The target is the Sushi domain of inactive serine protease PAMR1 from Xenopus tropicalis.

Target sequence (residues unprefixed): KSCKDPGAPMNGYRKLPDGAGLSLANHIKVGFKIHYFCNNSYVLSGNQERACLQGAQWSGKQPVCIK

Starting antibody Fv (heavy chain H: and light chain L:, each numbered sequentially): VH: EVQLVESGGGLVQPGGSLRLSCAASGFTLSDFFMNWVRQAPGKGLEWVGEIFLDGDKTTTHYAESVKGRFTISRDDSKNSLYLQMNSLKTEDTAVYYCARLIFPDSIGYYPLDDPPPWGQGTTVTVSS VL: DIVMTQTPLSLSVTPGQPASISCKSSQSLVTDSGNYYLNWVLQKPGQSPQRLIYEASKRYSGVPDRFSGSGSGTDFTLKISRVEAEDVGVYYCMQNRGTTTFGQGTKLEIK

Co-folded model of the target and the binder:
Amino acid sequence: KSCKDPGAPMNGYRKLPDGAGLSLANHIKVGFKIHYFCNNSYVLSGNQERACLQGAQWSGKQPVCIK
Amino acid sequence: EVQLVESGGGLVQPGGSLRLSCAASGFTLSDFFMNWVRQAPGKGLEWVGEIFLDGDKTTTHYAESVKGRFTISRDDSKNSLYLQMNSLKTEDTAVYYCARLIFPDSIGYYPLDDPPPWGQGTTVTVSS
Amino acid sequence: DIVMTQTPLSLSVTPGQPASISCKSSQSLVTDSGNYYLNWVLQKPGQSPQRLIYEASKRYSGVPDRFSGSGSGTDFTLKISRVEAEDVGVYYCMQNRGTTTFGQGTKLEIK
């Protein structure tokens, strides 16, 4: 009933709903999203959000942070 | 009960240092993103910075106005958040709050709990 | 950094009348799923800030339904359908797309 943590993108970071930290979410529960952001000077390319869907699969693909 | 209590404020001279504390009860502080927000007398709210876990790494971000001078840290054994303020300026005079924020959940599978109320704040006065 | 601009900065309202506060962001606050990184906070006189609205339009528990939020992209509005004496205070919009920034605040007073 959970998705495996897909890791942070190079030069980026993630945030979860309700303010939960990712150590709680080594396995992220179905229905939660990861929101992706890039460090200063980098631009996000790809999906900013990925949800852990009912089949315990991540929506979309992991984004990248490019200069 | 779920609450946040700030402490450690006081009067300090410009160039001085001060450490603020935020004690959390009713929840495990390290499980969540935590923020410091301040309010100068007669002014609006200003975000100071945040601390959170991103995998195994503790991550912090700061407003440009405090970057390099302020450091946010956490002590899990005391369930407490800290703001170390160095090289203080008169412009840092404010009430300081700690707060937990909610992030969007657009698919609606998992209802978000409301975060705890903001604490009462602790006052820092930087004056000669 | 995302700049948040509120209008008006001050608002004086007769009890029972509606109030409307505008908040504009320098960048889009929309999520990929069509929700928003936009929140509203109220600070009543002499009190700590309290939460009103998250995701542009969703009320926190205990917030009366006379408060409603709306908006899209970079333009957001908080409406109070019938202002009551207890609604006095300073209203802030707040974005949390990445780091956090607040609007300047809108002081609501009763005429």
């Amino acid at each position: 009933k959970s998705c495996k943590d897909p890791g942070a993108p190079m030069n980026g970071y993630r945030k979860l709903p309700d303010g939960a930290g990712l150590s709680l979410a080594n396995h992220i529960k179905v229905g939660f999203k990861i929101h992706y952001f890039c460090n200063n000077s980098y631009v996000l390319s790809g999906n900013q959000e990925r949800a852990c869907l009912q089949g315990a699969q991540w929506s979309g693909k992991q984004p990248v942070c490019i200069k | 009960e779920v609450q946040l209590v700030e402490s450690g404020g006081g009067l300090v001279q410009p160039g001085g240092s001060l450490r603020l504390s935020c004690a959390a009860s009713g929840f495990t502080l390290s499980d969540f993103f935590m923020n410091w927000v301040r309010q100068a007398p007669g002014k609006g709210l200003e975000w100071v910075g945040e601390i959170f876990l991103d995998g195994d790494k503790t991550t912090t971000h700061y407003a440009e106005s405090v970057k390099g001078r302020f450091t946010i840290s956490r002590d899990d054994s005391k369930n407490s958040l800290y703001l170390q303020m160095n090289s203080l300026k008169t412009e840092d005079t404010a009430v300081y709050y700690c707060a937990r924020l909610i992030f969007p959940d657009s698919i609606g599978y998992y209802p978000l709990d409301d975060p705890p109320p903001w604490g009462q704040g602790t006052t820092v006065t930087v004056s000669s | 950094d995302i700049v948040m601009t509120q209008t008006p900065l001050s608002l004086s309202v007769t009890p029972g009348q509606p109030a409307s506060i505008s908040c504009k962001s320098s960048q889009s606050l929309v999520t990929d799923s069509g929700n928003y990184y936009l929140n509203w906070v109220l600070q009543k006189p002499g009190q700590s800030p309290q939460r009103l609205i998250y995701e542009a339009s969703k009320r926190y528990s205990g917030v009366p339904d006379r408060f409603s939020g709306s908006g899209s992209g970079t333009d957001f509005t908080l409406k109070i359908s019938r202002v009551e004496a207890e609604d006095v205070g300073v209203y802030y919009c707040m974005q949390n797309r990445g780091t956090t920034t607040f609007g300047q605040g809108t002081k609501l007073e009763i005429k």

All structures and binding outcomes here come from computation, not measurement.

What happens with H:D105V and L:R97N? The variant is predicted to bind better and becomes the parent sequence. In CDR-H3, valine keeps aspartate's contact with target Pro17, and may suit that nonpolar ring better. In CDR-L3, asparagine hydrogen-bonds to Gln48, which arginine only grazed. Either substitution could account for the gain.

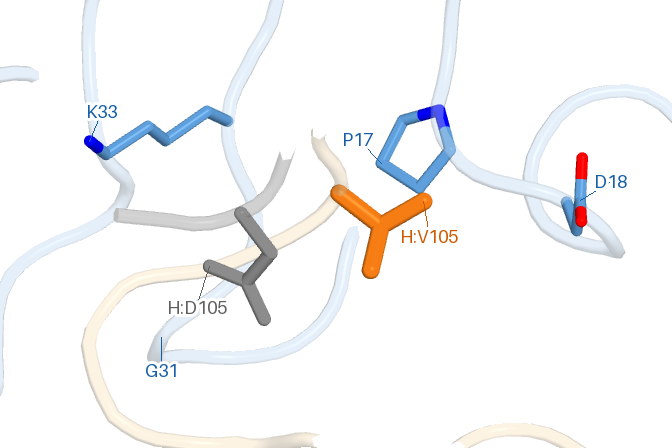
H:D105V near Pro17, Asp18, Gly31 and Lys33, with the old side chain gray, the new one orange and target residues blue. Each close-up shows one of several predicted models, with close polar atoms joined by dashes; the text follows the consensus of the predictions, so the two can differ.

What do H:S106T, L:N35T and L:T99R do? They are expected to hurt, so the parent sequence stays. H:Thr106 rests against Gly31 and Phe32, L:Thr35 preserves a hydrogen bond to Glu49, and L:Arg99 gains one to Asn40. However, H:Phe33 loses Lys15, and the contacts give no clear explanation for the decline.

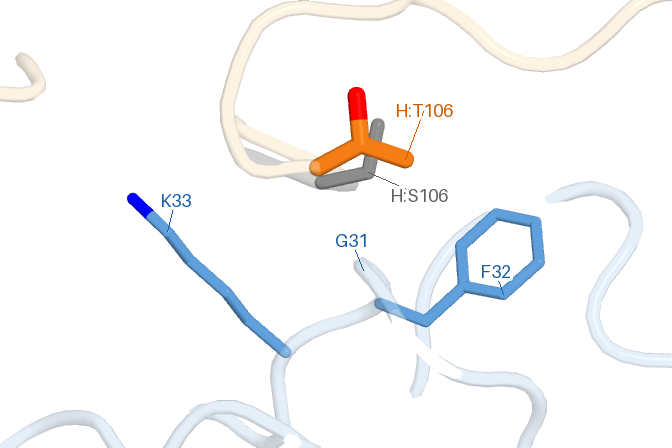
H:S106T beside target Gly31, Phe32 and Lys33.

How does H:F33S fare in CDR-H1? Predicted binding is about the same, and phenylalanine stays. Serine scarcely reaches Lys15, where the ring used to lie. H:Phe103 loses Lys15, His35 and Phe37, while H:Pro104 gains Leu16 and Pro17, perhaps in compensation.

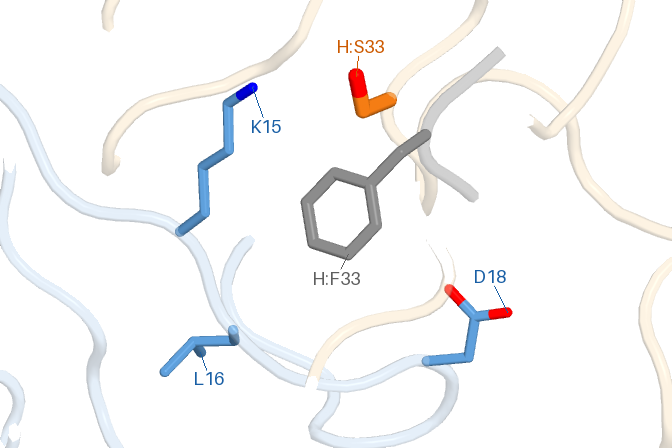
H:F33S near target Lys15, Leu16 and Asp18.

What about combining H:F33D, H:F103L and L:N97L? Little change in binding is expected, and none is kept. In a shifted pose, H:Asp33 forms a salt bridge with Lys15 and a backbone hydrogen bond with Gly19. H:Leu103 meets Asp18 instead of Lys15, His35 and Phe37, and L:Leu97 trades the Gln48 hydrogen bond for contact with Phe37. Gains and losses may cancel.

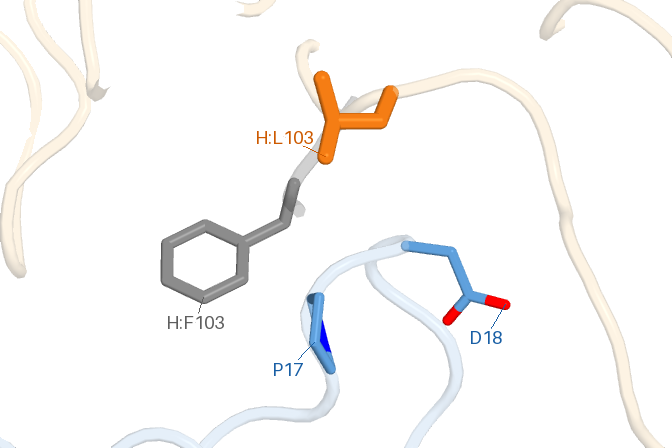
H:F103L near target Pro17 and Asp18, with the old binder laid onto the new pose.

What follows from L:Y37V with L:N97Y? This variant is expected to be a much weaker binder and is dropped. L:Tyr37 hydrogen-bonded to His35 and lay against His35, Phe37 and Gln48, whereas the shorter valine holds no lasting contact. The pose shifts, and although L:Tyr97 reaches Phe37 and bonds to Gln48, it apparently cannot replace the lost ring.

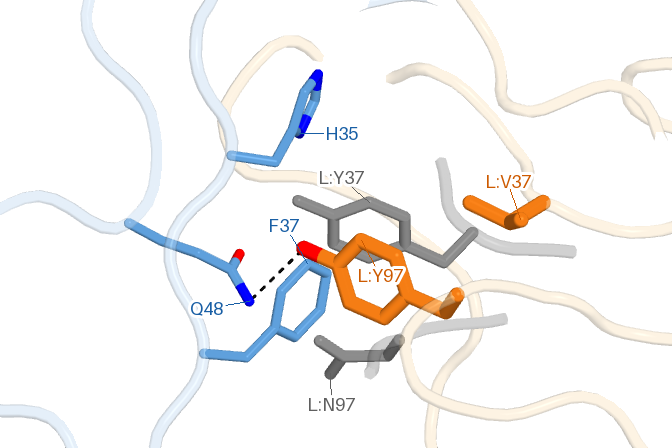
L:N97Y and L:Y37V with target His35, Phe37 and Gln48.

What does H:F33T do alone? It is predicted to weaken binding greatly and is not kept. Phenylalanine leaned on Lys15, but the threonine variant cannot be placed reliably on the target. Since serine was tolerated, threonine's branching near the backbone may be the problem, though no contacts confirm this.

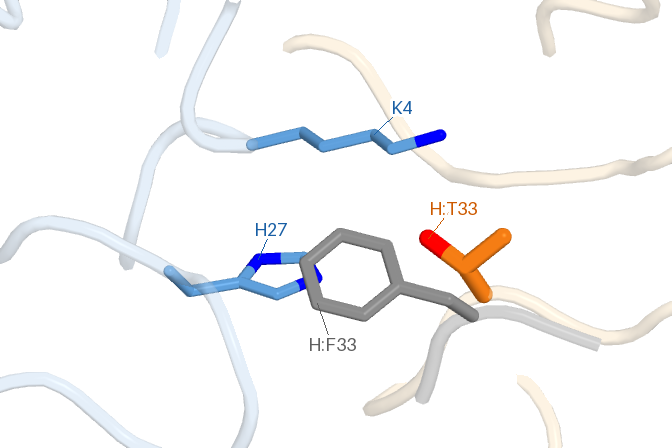
H:F33T with target Lys4 and His27, the old binder laid onto the new pose.

How do H:D54F, H:V105M and L:G98M fare together? The variant is predicted to bind far worse and is discarded. Its pose is too uncertain to read. Phenylalanine cannot keep H:Asp54's salt bridge to Arg14, and methionine might crowd the bond from L:Gly98's backbone to Lys15 or disturb H:Val105's place against Pro17.

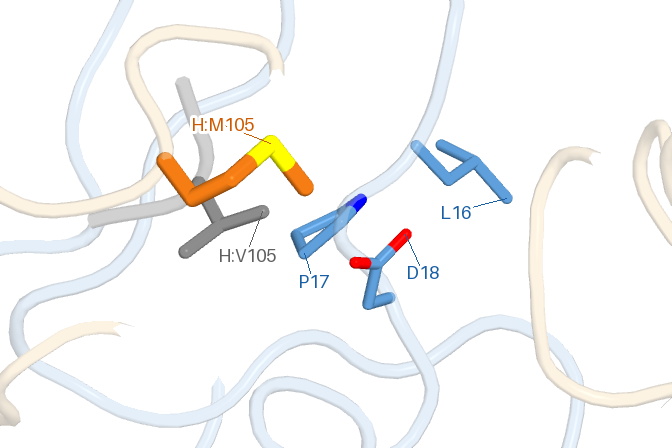
H:V105M near target Leu16, Pro17 and Asp18.

What is the effect of H:F32N, H:I107H and L:S33K? The modelled interface deteriorates, leaving the parent sequence unchanged. H:Asn32 gives up phenylalanine's contact with Asp18, while H:His107 touches target Lys33 as isoleucine did. L:Lys33 meets Glu49 but lacks serine's hydrogen bonds to it and to target Lys33. Opposite charges lie close here without forming a salt bridge.

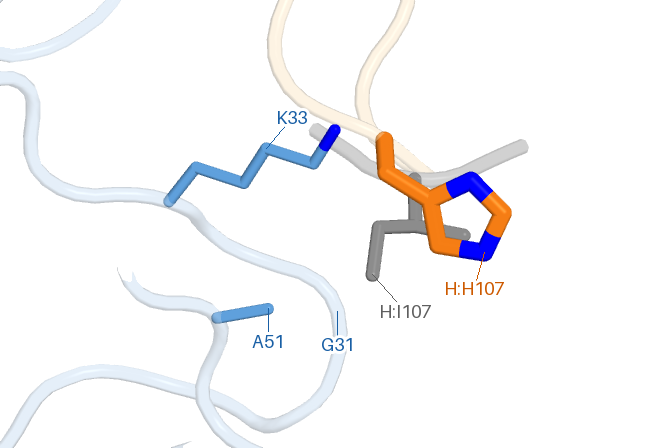
H:I107H beside target Gly31, Lys33 and Ala51.

What does the larger ring of H:F33W do? It is expected to make little difference and is not adopted. Tryptophan lies against Lys15 as phenylalanine did, and contact with Pro17 passes from H:Val105 to H:Phe103. The site seems to accept extra bulk without rewarding it.

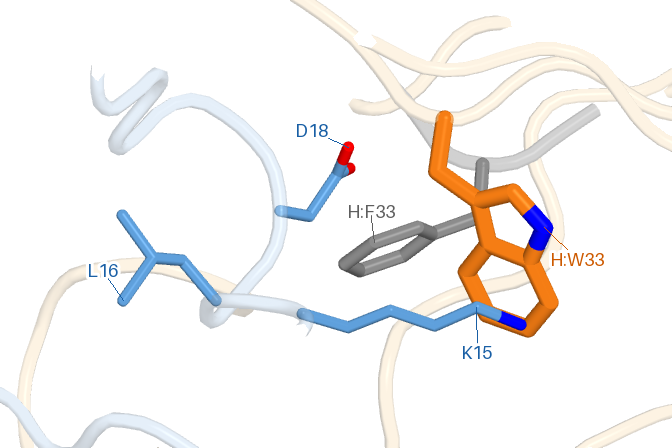
H:F33W near target Lys15, Leu16 and Asp18.

What comes of H:F32Y, H:F33E and H:P104G? This variant is expected to be a stronger binder, and all three substitutions enter the parent sequence. H:Glu33 keeps the Lys15 contact, adding a salt bridge to it and a backbone hydrogen bond with Gly19. H:Tyr32 leaves Asp18 to skim Gly19 through Gly21, and H:Gly104, like proline before it, makes only faint contact.

Elsewhere, backbone hydrogen bonds now join H:Asp31 to Gly21, and H:Leu53 and H:Gly55 to Leu22. Charge pairing and a more flexible CDR-H3 may together let the heavy chain settle along this target loop.

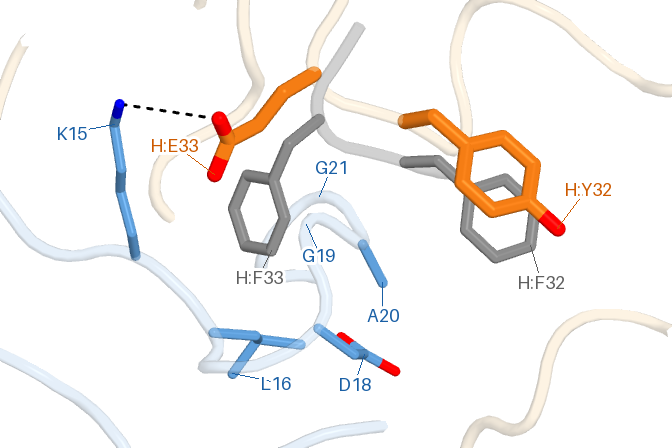
H:F33E and H:F32Y with target Lys15, Leu16 and Asp18 through Gly21.

How does H:P111Y affect the design? It is predicted to strengthen binding and is carried forward. Proline only brushed Asp18, and tyrosine has no consistent partner on the target, so contacts do not explain the gain. An effect on the shape of CDR-H3 is possible.

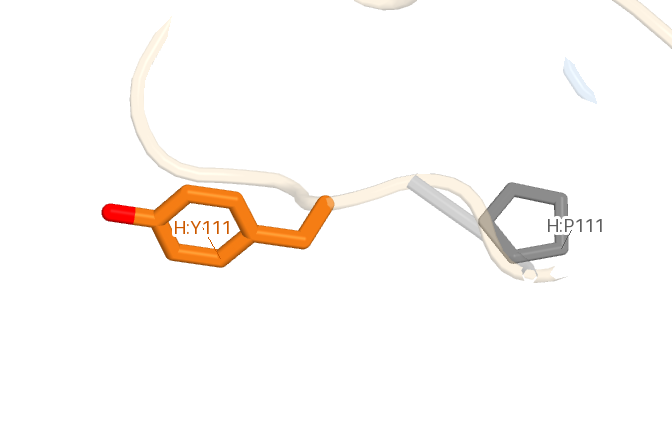
H:P111Y, with the old binder laid onto the new pose and no target residue close enough to draw.

What if H:G104P restores the earlier proline? The variant is predicted to bind much worse, so glycine stays. Neither residue does more than graze the target near Asp18, yet H:Leu53 loses Leu22 and H:Asp54 loses its bond to the Arg14 backbone. This suggests that glycine permits a loop shape on which distant contacts depend.

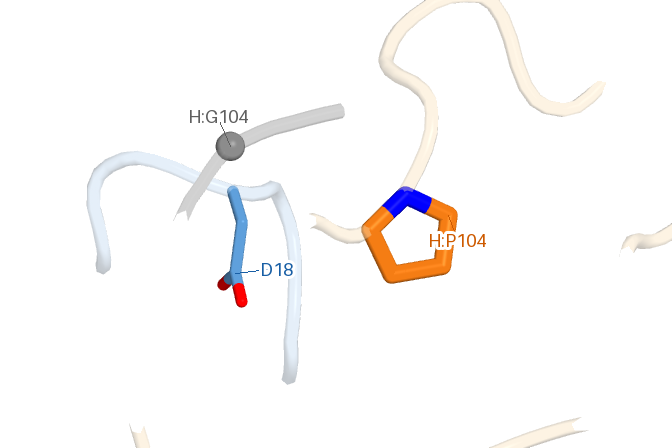
H:G104P near target Asp18, with the old binder laid onto the new pose.

What about the reversions H:E33F and L:N97R? The modelled interface deteriorates sharply, and neither is kept. Phenylalanine touches Tyr13, Lys15, Ala20 and Gly21 and retains the Gly19 backbone bond, but cannot form the salt bridge. Arginine forfeits the Gln48 hydrogen bond, and H:Leu53 again loses Leu22. These polar pairings may matter more than added packing.

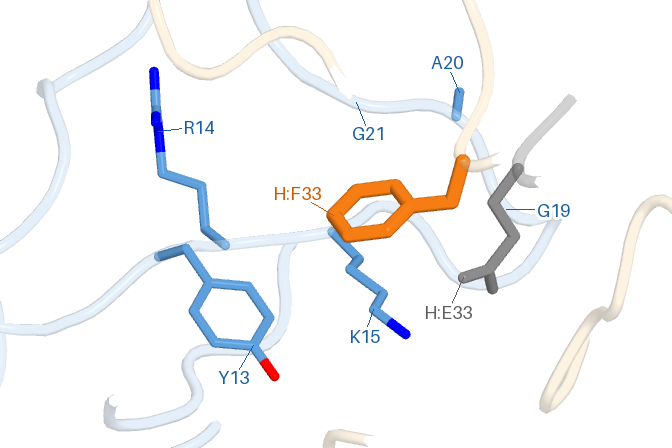
H:E33F among target Tyr13 through Lys15 and Gly19 through Gly21.

What do H:Y110P and L:G98F bring? They are expected to hurt badly and are set aside. H:Tyr110 lay against Asp18, Ala20, His27 and Phe32, none of which proline holds. L:Phe98 reaches Tyr13 but loses glycine's backbone bond to Lys15, and the heavy chain's backbone bonds to Leu22 disappear. Either substitution could be responsible.

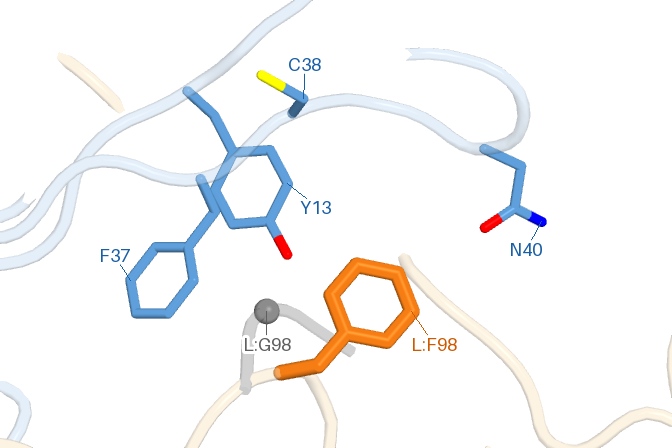
L:G98F near target Tyr13, Phe37, Cys38 and Asn40.

How does CDR-L3 respond to L:G98P and L:T99H? The pair is predicted to weaken binding greatly, and the parent sequence stands. Proline keeps the backbone bond to Lys15 and meets Phe37, which L:Tyr37 loses. Histidine brushes Lys15 where threonine brushed Tyr13. These modest changes hardly explain so large a drop, although the loop may need glycine's flexibility.

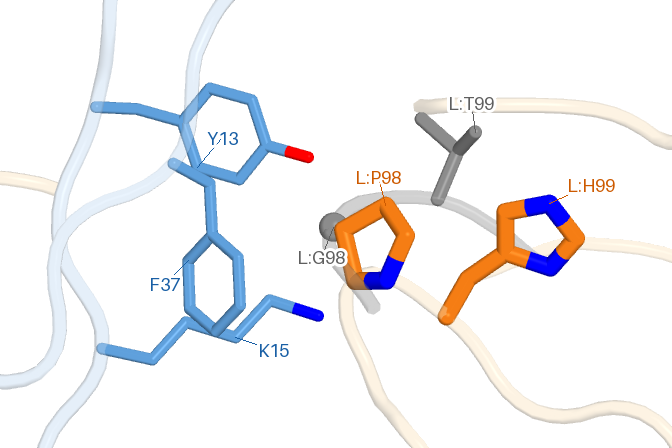
L:G98P and L:T99H with target Tyr13, Lys15 and Phe37.

What results from H:I102N, H:G104L and H:Y109D? The variant is expected to be a weaker binder and is not retained. H:Asn102 exchanges contact with Gly19 for a bond to the Asp18 backbone, and H:Leu104 gains a backbone bond with Pro17. H:Asp109, however, loses tyrosine's contact with target Phe32. Losing that aromatic pairing, or the glycine, may outweigh the new bonds.

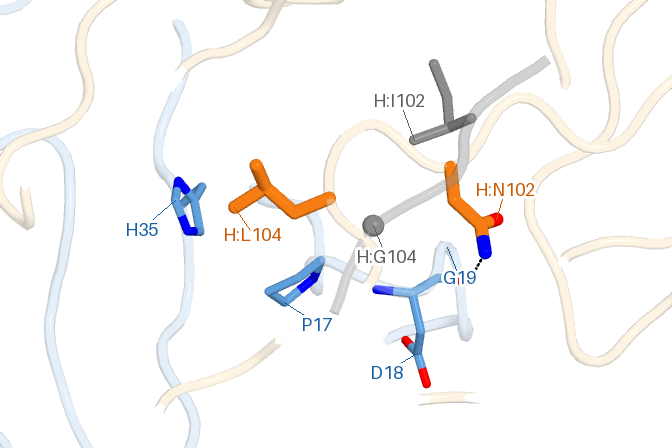
H:I102N and H:G104L near target Pro17, Asp18, Gly19 and His35.

What does H:G104K do by itself? It is predicted to bind far worse, and glycine remains. Lysine only skims Pro17 and forms no salt bridge with Asp18, both of which glycine lightly touched. Contacts gained elsewhere do not explain the decline, which again suggests a backbone preference for glycine.

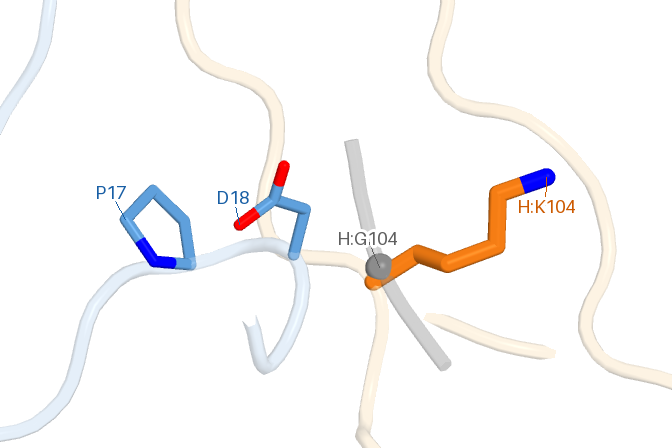
H:G104K beside target Pro17 and Asp18.

How does H:V105F fare? It is predicted to bind worse, though with some doubt, and valine stays. The ring rests on Pro17 and His35, where valine scarcely reached Pro17. Meanwhile H:Leu53 loses its packing with Leu22 and L:Ser33 its backbone bond to Glu49, so local bulk may cost fit elsewhere.

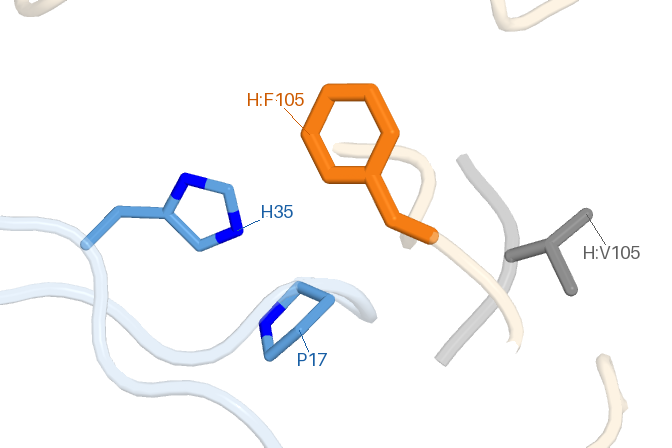
H:V105F with target Pro17 and His35.

The best design overall carries H:F32Y, H:F33E, H:P104G, H:D105V, H:P111Y and L:R97N. It is predicted to bind far better than the start, with a confidently modelled interface.

Final sequence: VH: EVQLVESGGGLVQPGGSLRLSCAASGFTLSDYEMNWVRQAPGKGLEWVGEIFLDGDKTTTHYAESVKGRFTISRDDSKNSLYLQMNSLKTEDTAVYYCARLIFGVSIGYYYLDDPPPWGQGTTVTVSS VL: DIVMTQTPLSLSVTPGQPASISCKSSQSLVTDSGNYYLNWVLQKPGQSPQRLIYEASKRYSGVPDRFSGSGSGTDFTLKISRVEAEDVGVYYCMQNNGTTTFGQGTKLEIK

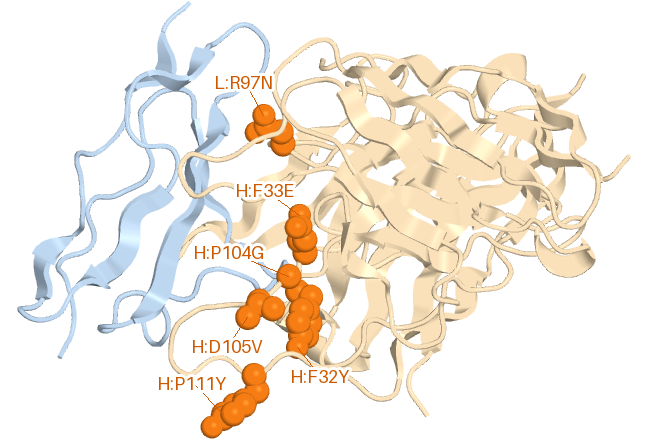
The whole final complex, with the target pale blue, the binder pale orange and side chains that differ from the start as orange spheres.

The predictions favor acidic side chains facing this target's basic strand: H:Glu33 and H:Glu50 at Lys15, and H:Asp54 at Arg14. Alongside them, heavy-chain backbone bonds follow the target loop from Gly19 to Leu22. Aromatic rings cover the neighboring surfaces, with H:Phe52 on Tyr13, H:Tyr109 and H:Tyr110 on Phe32, and L:Tyr37 on His35 and Phe37. Small polar residues supply hydrogen bonds, L:Asn97 to Gln48 and L:Thr31 and L:Ser33 to Glu49. Most of these preferences rest on modelled contacts or grouped substitutions.

Single substitutions support H:Gly104 and H:Tyr111, although neither makes much contact, and grouped ones suggest keeping L:Gly98. The predictions argue against replacing those glycines, putting threonine at H:33, removing the contacting tyrosines, or adding local packing at the expense of the hold on Leu22.